Substitutions in a helical minibinder against Gp46

The starting design was an 83-residue minibinder whose three helices lay across a leucine-rich helix and the neighbouring strands of its target, the Gp46 protein from Caudoviricetes. All structures were computer models, and the effects on binding were predicted from them rather than measured.

Target sequence: MAKLTKPKTTGLLHRDTVLATLLDNLLSKRRVTFEGVVPSEDTKIEIEVPTAWDLDSSWASLVSLSTPTLCTAWITKVSDTRLEVHVFHTAQVEIDIDVDVYILGKHIVSA

Starting binder: SNYNIRLIRRILREFLEMHRMRRQGRMPDIRRVQRTIRMIDEVLENGSDRELDLFEESLEVALRNVYSDDTERTMREIDRILN

A model of the two together, with the target as the first chain:
């Protein structure tokens, strides 16, 4: 298991490093915005995520739709640092969709 | 009053419980997740260097025990650090 390490140098360096380390190793949220999503198609975007994650410990949640419709979002793993966010909707027009991806960290990264 | 220390304790308990729920194939309630994120942000924004040191030390204990089914034992270890 990697140990969480923080530099004890200047206050500026210390605080920035602590924040980044804690966010990478605990619980984080990534907002993904889809513009003009075509109906009845699987539309996807790849995003970069922290290294110490896995699919079972992460999920996607719909945030907003520009028009009421049936819509679903899900994620698939591409690599240890990348995931695909998918949306599908049944509106009869192109719509905008916001998704939040929640990542539950499993690892402390040594600095 | 140790407000930030109480938040750290709650964050780490929620973290352990969310992992346990996910191992069981269950989805954590979104409002509970959002509340936990807000608590994390509050501690990172307002915590003293000492409080952030304690957070990091206790987080290491939580991560070392993330797959344990005995949350209360893990929280007792965390409480030794946070006291």
């Amino acid at each position: 298991m990697a140990k969480l390490t923080k530099p004890k140098t200047t206050g500026l360096l210390h605080r920035d490093t602590v924040l980044a380390t804690l966010l990478d190793n605990l619980l984080s949220k990534r907002r993904v915005t889809f513009e003009g999503v075509v109906p009845s198609e699987d539309t996807k975007i790849e995003i970069e995520v922290p290294t110490a994650w896995d699919l079972d410990s992460s999920w996607a949640s719909l945030v907003s739709l520009s028009t009421p419709t049936l819509c679903t979002a899900w994620i698939t793993k591409v690599s240890d640092t990348r995931l695909e966010v998918h949306v599908f909707h049944t509106a009869q027009v192109e719509i905008d969709i916001d998704v939040d991806v929640y990542i539950l960290g499993k690892h402390i990264v040594s600095a | 009053s140790n407000y930030n220390i109480r938040l750290i304790r709650r964050i780490l308990r929620e973290f352990l419980e969310m992992h346990r729920m996910r191992r069981q194939g269950r989805m954590p309630d979104i409002r509970r997740v959002q509340r936990t994120i807000r608590m994390i942000d509050e501690v990172l924004e307002n915590g003293s260097d000492r409080e952030l040191d304690l957070f990091e030390e206790s987080l290491e204990v939580a991560l070392r025990n993330v797959y344990s089914d005995d949350t209360e034992r893990t929280m007792r270890e965390i409480d030794r650090i946070l006291n």

On binder helix 1, Phe15 rested on target Leu26, while Met18, His19 and Arg22 gathered around target Leu104. The following loop and the start of helix 2 covered target Trp59, Tyr102 and Leu27, and further along, binder Leu44 met target Leu19 and Leu23. Helix 3 ran past target Val18, Leu22 and Leu26 to His107 and Ile108. Each variant was made from, and compared with, the best binder so far, called the parent sequence.

E56Q removed the charge from a helix 3 glutamate that lay against target Val18. The variant came out level in the prediction, and the parent sequence stayed. Gln56 only grazed target Arg15, Val18 and Leu19, suggesting that an amide suited this largely nonpolar patch no better than a carboxylate.

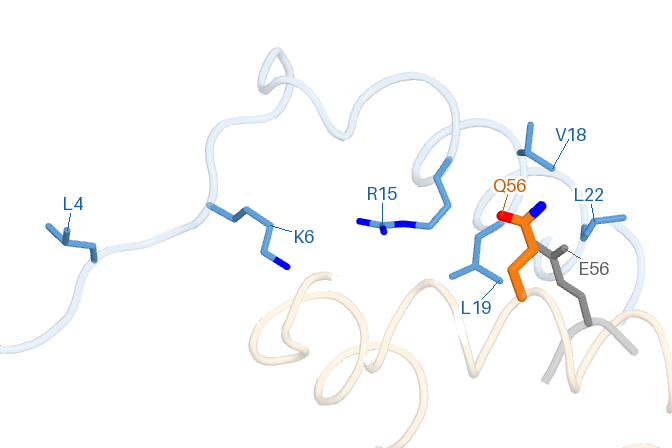
E56Q near target Arg15, Val18 and Leu19, with the old side chain gray, the new one orange and target residues blue. These views use one predicted model apiece and draw its polar contacts as dashes; the description keeps to bonds found in a majority of the models.

M18L, E56L and L63Y were made together. Met18 had touched target Leu104, Glu56 target Val18, and Leu63 target His107 and Ile108. This variant came out ahead in the prediction and became the parent sequence. In a shifted pose, Leu18 kept target Leu104, Leu56 covered target Val18 and Leu19, and Tyr63 lay on target Leu22 and Leu26. Better hydrophobic coverage of the target helix may have helped, though no single substitution could be credited.

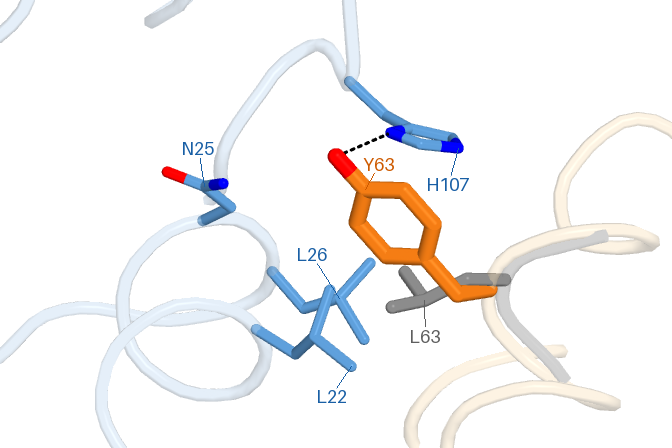
L63Y near target Leu22, Asn25, Leu26 and His107, with the old binder laid onto the new pose.

L56F put an aromatic ring where leucine contacted target Val18 and Leu19. It fell far behind in the prediction. No reliable binding pose emerged, perhaps because a rigid ring was too bulky to fit between the helices.

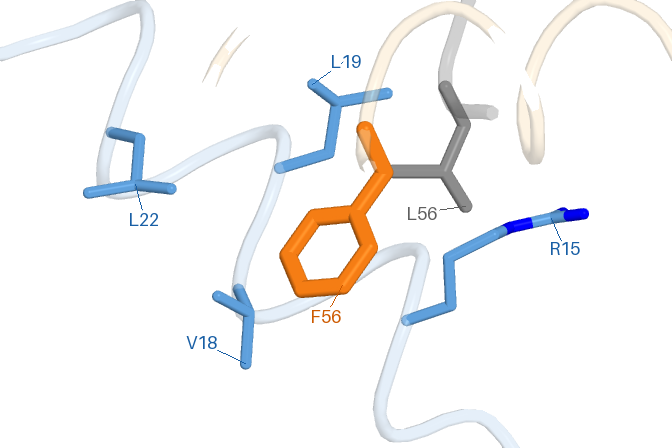
L56F beside target Arg15, Val18, Leu19 and Leu22.

The next variant paired H19Q with I30F. Binder His19 had touched target Leu104 and hydrogen-bonded to the target backbone at Leu26 and Gly105, while Ile30, on helix 2, sat against target Trp59 and Tyr102. The prediction was essentially a tie, and neither substitution was kept. Gln19 retained only the bond to target Gly105, and Phe30 held both aromatic partners while adding target Ser61. Either both changes were tolerated or their effects cancelled.

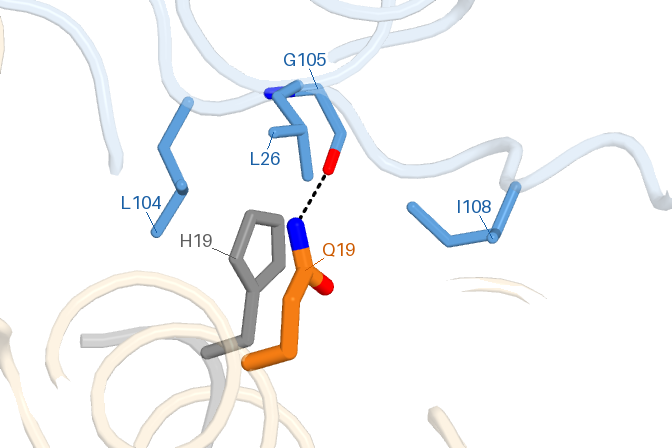
H19Q beside target Leu26, Leu104 and Gly105.

V33A, L59F and E60K altered helices 2 and 3. Val33 had nestled among target Leu27, Trp59 and Tyr102, Leu59 had met target Leu22, Leu23 and Leu26, and Glu60 had just brushed target Leu22. The combination came out far behind in the prediction and could not be placed with confidence. A cavity at position 33 or crowding at 59 could have been responsible, and the charge reversal could not be excluded.

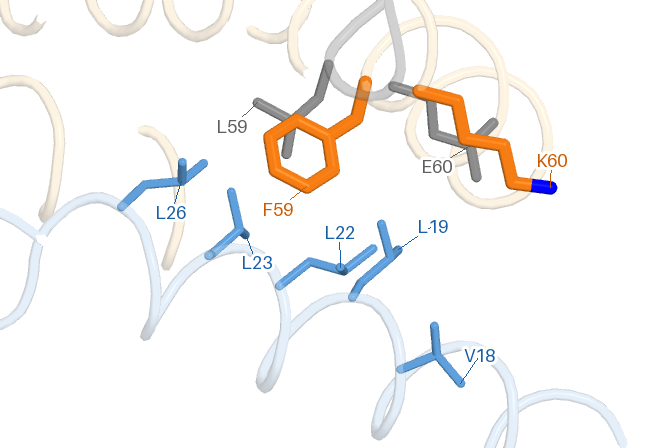
L59F and E60K near target Leu22, Leu23 and Leu26.

L52A trimmed a helix 3 leucine that leaned on target Arg15. The prediction put it far behind, with no dependable pose. Alanine was probably too short to cover the arginine's aliphatic stem or to support this end of the binder.

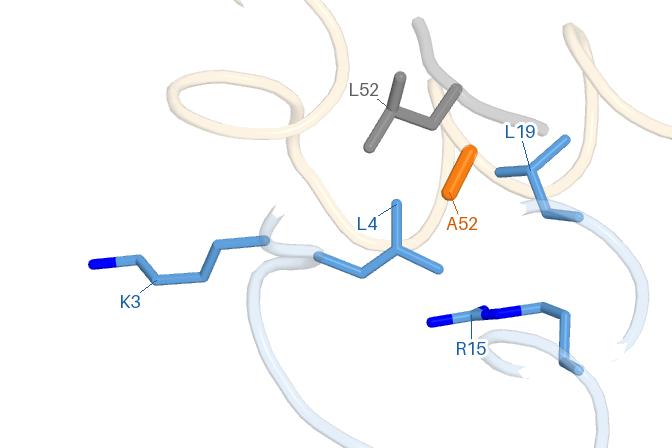
L52A near target Leu4, Arg15 and Leu19.

R64E reversed the charge of a helix 3 residue with no persistent target contact. It came out ahead in the prediction and was carried forward. Glu64 also made no lasting contact, although the distant binder Ile30 gained one with target Ser61. The contacts did not explain the gain; a general electrostatic effect was one possibility.

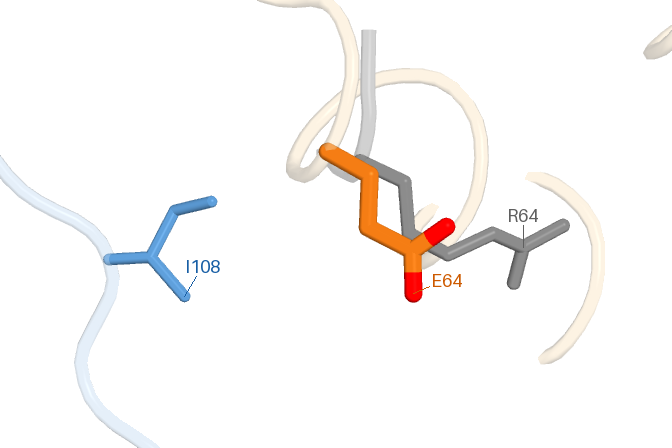
R64E shown with target Ile108.

Q34E, L56M and Y67D followed. Gln34, on helix 2, had hydrogen-bonded to target Ser61 and touched target Tyr102, Leu56 had covered target Val18 and Leu19, and Tyr67, in the loop after helix 3, had skimmed target Lys106 and His107. The variant landed behind the parent sequence in the prediction. The pose moved, Met56 added target Arg15, and Glu34 and Asp67 formed salt bridges with target Lys29 and Lys106, respectively. However, Glu34 also approached the like-charged target Asp100, and binder Phe15 lost target Leu23 and Leu27, costs that may have outweighed the new ion pairs.

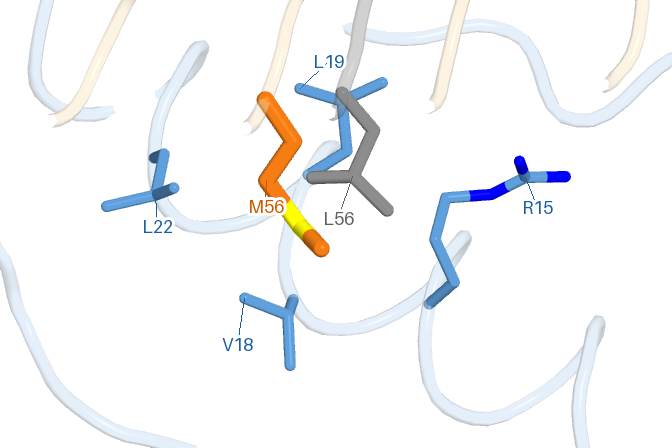
L56M beside target Arg15, Val18, Leu19 and Leu22.

Another variant combined M27Y, L56V and L59W. Met27, in the first loop, had lain on target Ser57 and Trp59, Leu56 on target Val18 and Leu19, and Leu59 on target Leu22 and Leu23. It trailed far behind in the prediction, without a convincing pose. Shortening one helix 3 leucine while enlarging the other may have spoiled the fit, but the loop substitution could also have contributed.

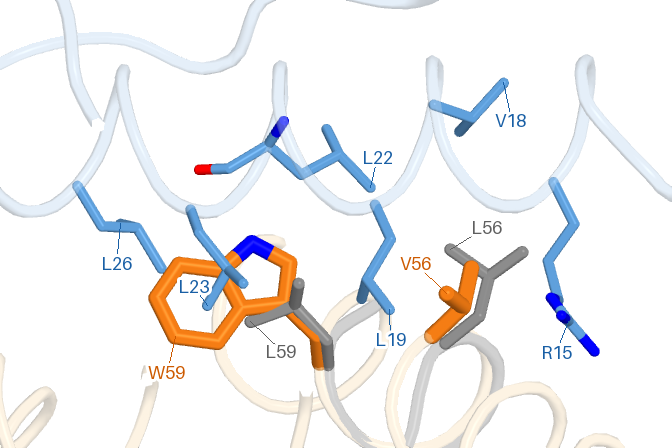
L56V and L59W near target Val18, Leu19, Leu22 and Leu23, with the variant laid onto the parent's pose.

Y63I replaced the tyrosine lying across target Leu22, Leu26 and His107. In the prediction it came out far behind. Ile63 kept both leucines but no longer reached the histidine; binder Phe15 also lost packing, and binder His19 lost its bond to the target Leu26 backbone. The longer ring seemed to steady the interface by spanning the target's helix and loop.

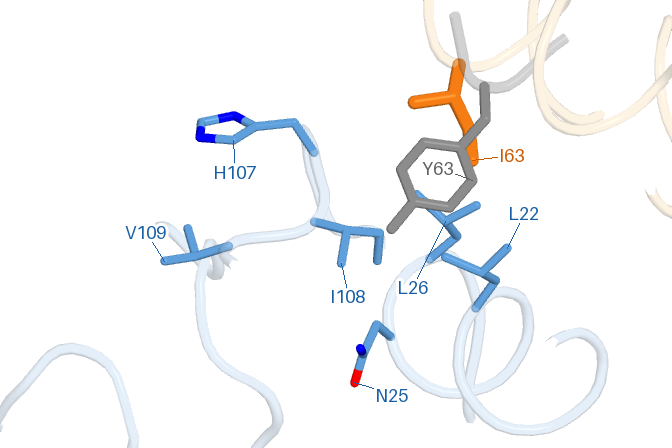
Y63I among target Leu22, Asn25, Leu26 and His107.

G47Q added a side chain between helices 2 and 3, where glycine had no consistent contact with the target. This variant finished far behind in the prediction. Gln47 found no steady partner either, yet the pose shifted and binder Phe15 and His19 lost contacts. The turn may have needed a backbone conformation that glycine adopts most easily.

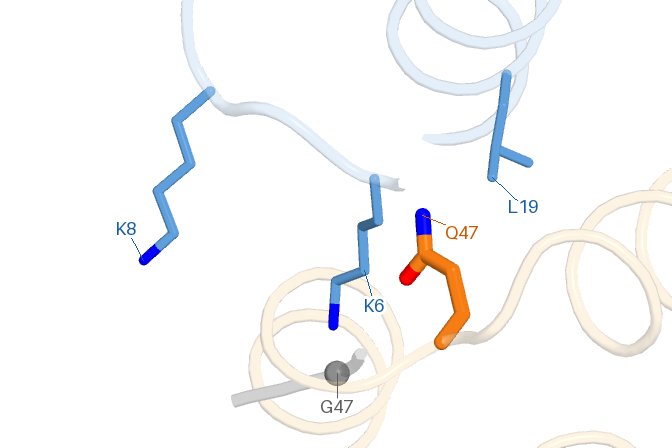
G47Q shown with target Lys6, Lys8 and Leu19.

H19S and L56Y changed the histidine bonded to the target backbone at Leu26 and Gly105, and the leucine on target Val18 and Leu19. The pair came out far behind in the prediction, and the pose was uncertain. Tyr56 echoed the result with phenylalanine, again suggesting too little room for a ring, although serine may also have been too short for the histidine's hydrogen bonds.

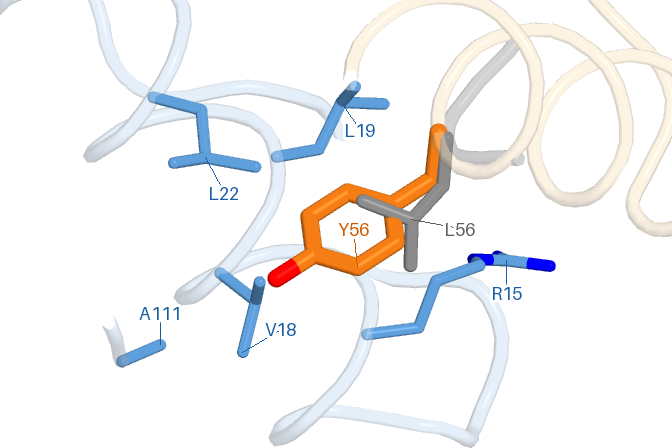
L56Y near target Arg15, Val18, Leu19 and Leu22, with the variant laid onto the parent's pose.

F15Y added a hydroxyl to the helix 1 ring seated on target Leu23, Leu26 and Leu27. The prediction placed it behind the parent sequence. Tyr15 kept only target Leu26, and hydrogen bonds to target Trp59 and Ser61 disappeared elsewhere. The leucine cluster probably had neither room nor a polar partner for the hydroxyl.

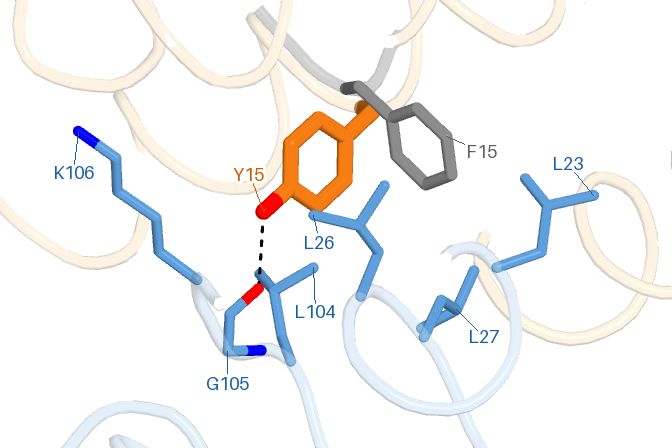
F15Y beside target Leu23, Leu26, Leu27 and Leu104.

F15L changed that same ring and came with P28I, at a loop proline that lay on target Trp59 and hydrogen-bonded to it through the binder backbone. Together they came out ahead in the prediction, and both entered the parent sequence. Leu15 touched target Leu26 and Leu27, Ile28 stayed on target Trp59 without the hydrogen bond, and binder Tyr67 gained target Ile108. The new side chains may have fitted more comfortably, but the contacts gave no clear explanation and did not separate their contributions.

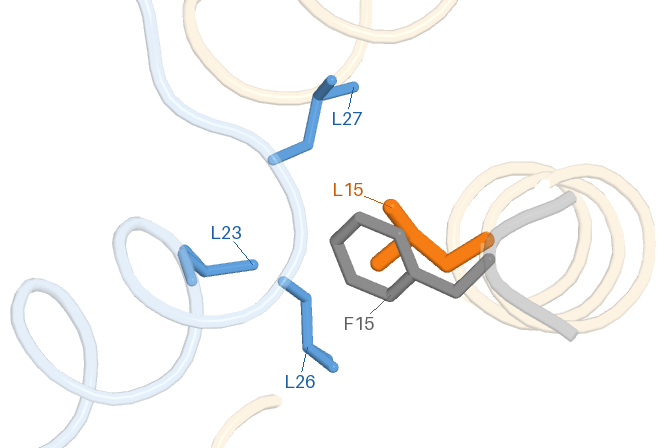
F15L beside target Leu23, Leu26 and Leu27.

L59Y enlarged the helix 3 leucine that met target Leu22 and Leu23. It came out behind in the prediction. Tyr59 additionally reached target Leu4 and Leu26 and hydrogen-bonded to the target Leu22 backbone, but binder Leu15, Leu44 and Leu56 all lost packing. The ring apparently made its contacts at the expense of the surrounding fit.

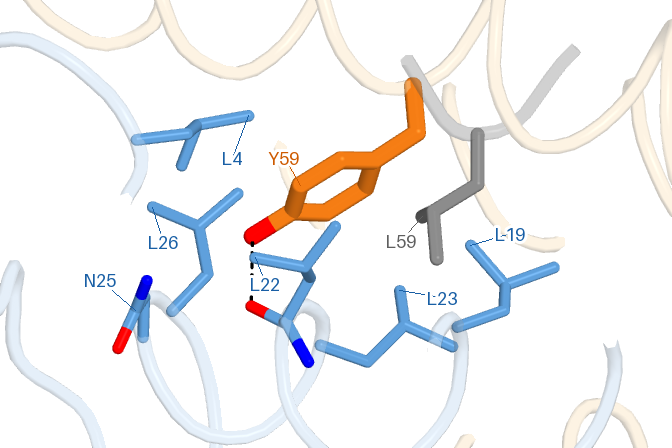
L59Y among target Leu4, Leu22, Leu23 and Leu26.

L52I and L56D altered neighbouring turns of helix 3, where both leucines touched target Arg15 and Leu56 also covered target Val18 and Leu19. The variant dropped far behind in the prediction, leaving no trustworthy pose. Burying a carboxylate against nonpolar side chains was a likely cost, and the beta-branched Ile52 may have added to it.

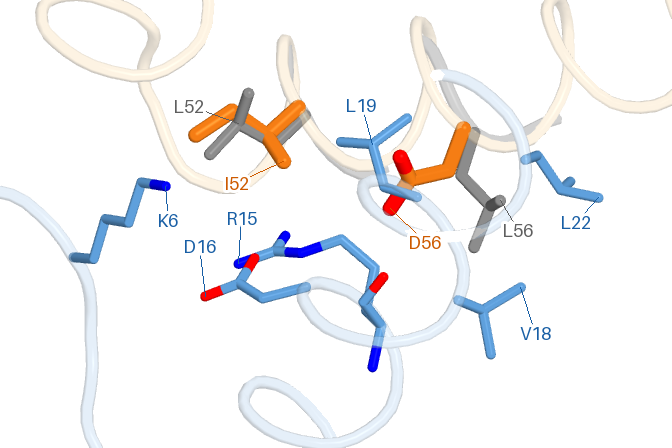
L56D and L52I near target Arg15, Asp16, Val18 and Leu19, with the variant laid onto the parent's pose.

L18W and I40L replaced a helix 1 leucine on target Leu104 and a helix 2 isoleucine on target Leu23. The prediction left this pair far behind, with no well-defined placement on the target. The bulk of tryptophan was a plausible cause, but neither substitution was tested alone.

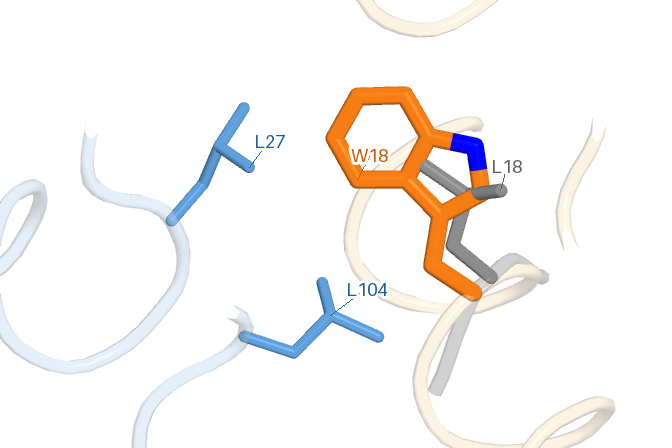
L18W near target Leu27 and Leu104.

I30N put an amide where isoleucine lay against target Trp59 and Tyr102. The variant came out behind in the prediction. Asn30 hydrogen-bonded to target Trp59 and Ser61, which seemingly did not repay the loss of nonpolar packing on the rings.

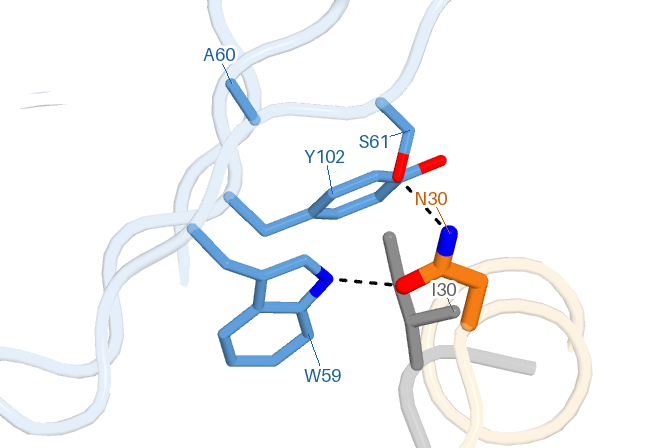
I30N beside target Trp59, Ser61 and Tyr102.

The best design overall carried F15L, M18L, P28I, E56L, L63Y and R64E. It came out far ahead of the starting design in the prediction, with a confidently modelled interface.

Final binder: SNYNIRLIRRILRELLELHRMRRQGRMIDIRRVQRTIRMIDEVLENGSDRELDLFLESLEVAYENVYSDDTERTMREIDRILN

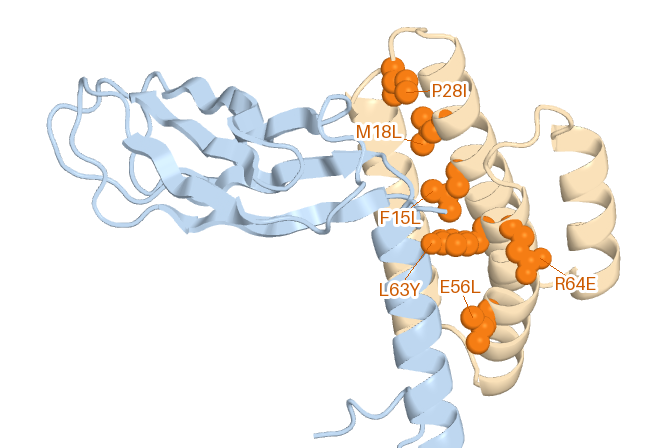
The whole final complex, with the target pale blue, the binder pale orange and side chains that differ from the start as orange spheres.

Overall, the predictions favored a closely fitted aliphatic surface against the target stretch from Arg15 to Leu27, supplied by binder Leu15, Ile40, Leu44, Leu52, Leu56 and Leu59. At one end, binder Asp49 and Asp53 formed salt bridges with target Arg15; at the other, the aromatic Tyr63 linked the target helix to the loop at Lys106 and His107. Target Trp59 and Tyr102 were best served by nonpolar partners such as binder Ile28, Ile30, Val33 and Ile37. Binder Leu18, His19 and Arg22 covered target Leu104, with the histidine also bonding to the target backbone. Outside the direct contacts, the predictions preferred glycine to glutamine at binder position 47 and glutamate to arginine at 64.

The clearest things to avoid in the binder, each tested alone, were phenylalanine at 56, tyrosine at 15 or 59, alanine at 52, isoleucine at 63 and asparagine at 30. New hydrogen bonds and salt bridges did not put a variant ahead when they came with a poorer nonpolar fit, so the predictions favored matching the size and shape of the hydrophobic side chains first and keeping polar contacts around the rim.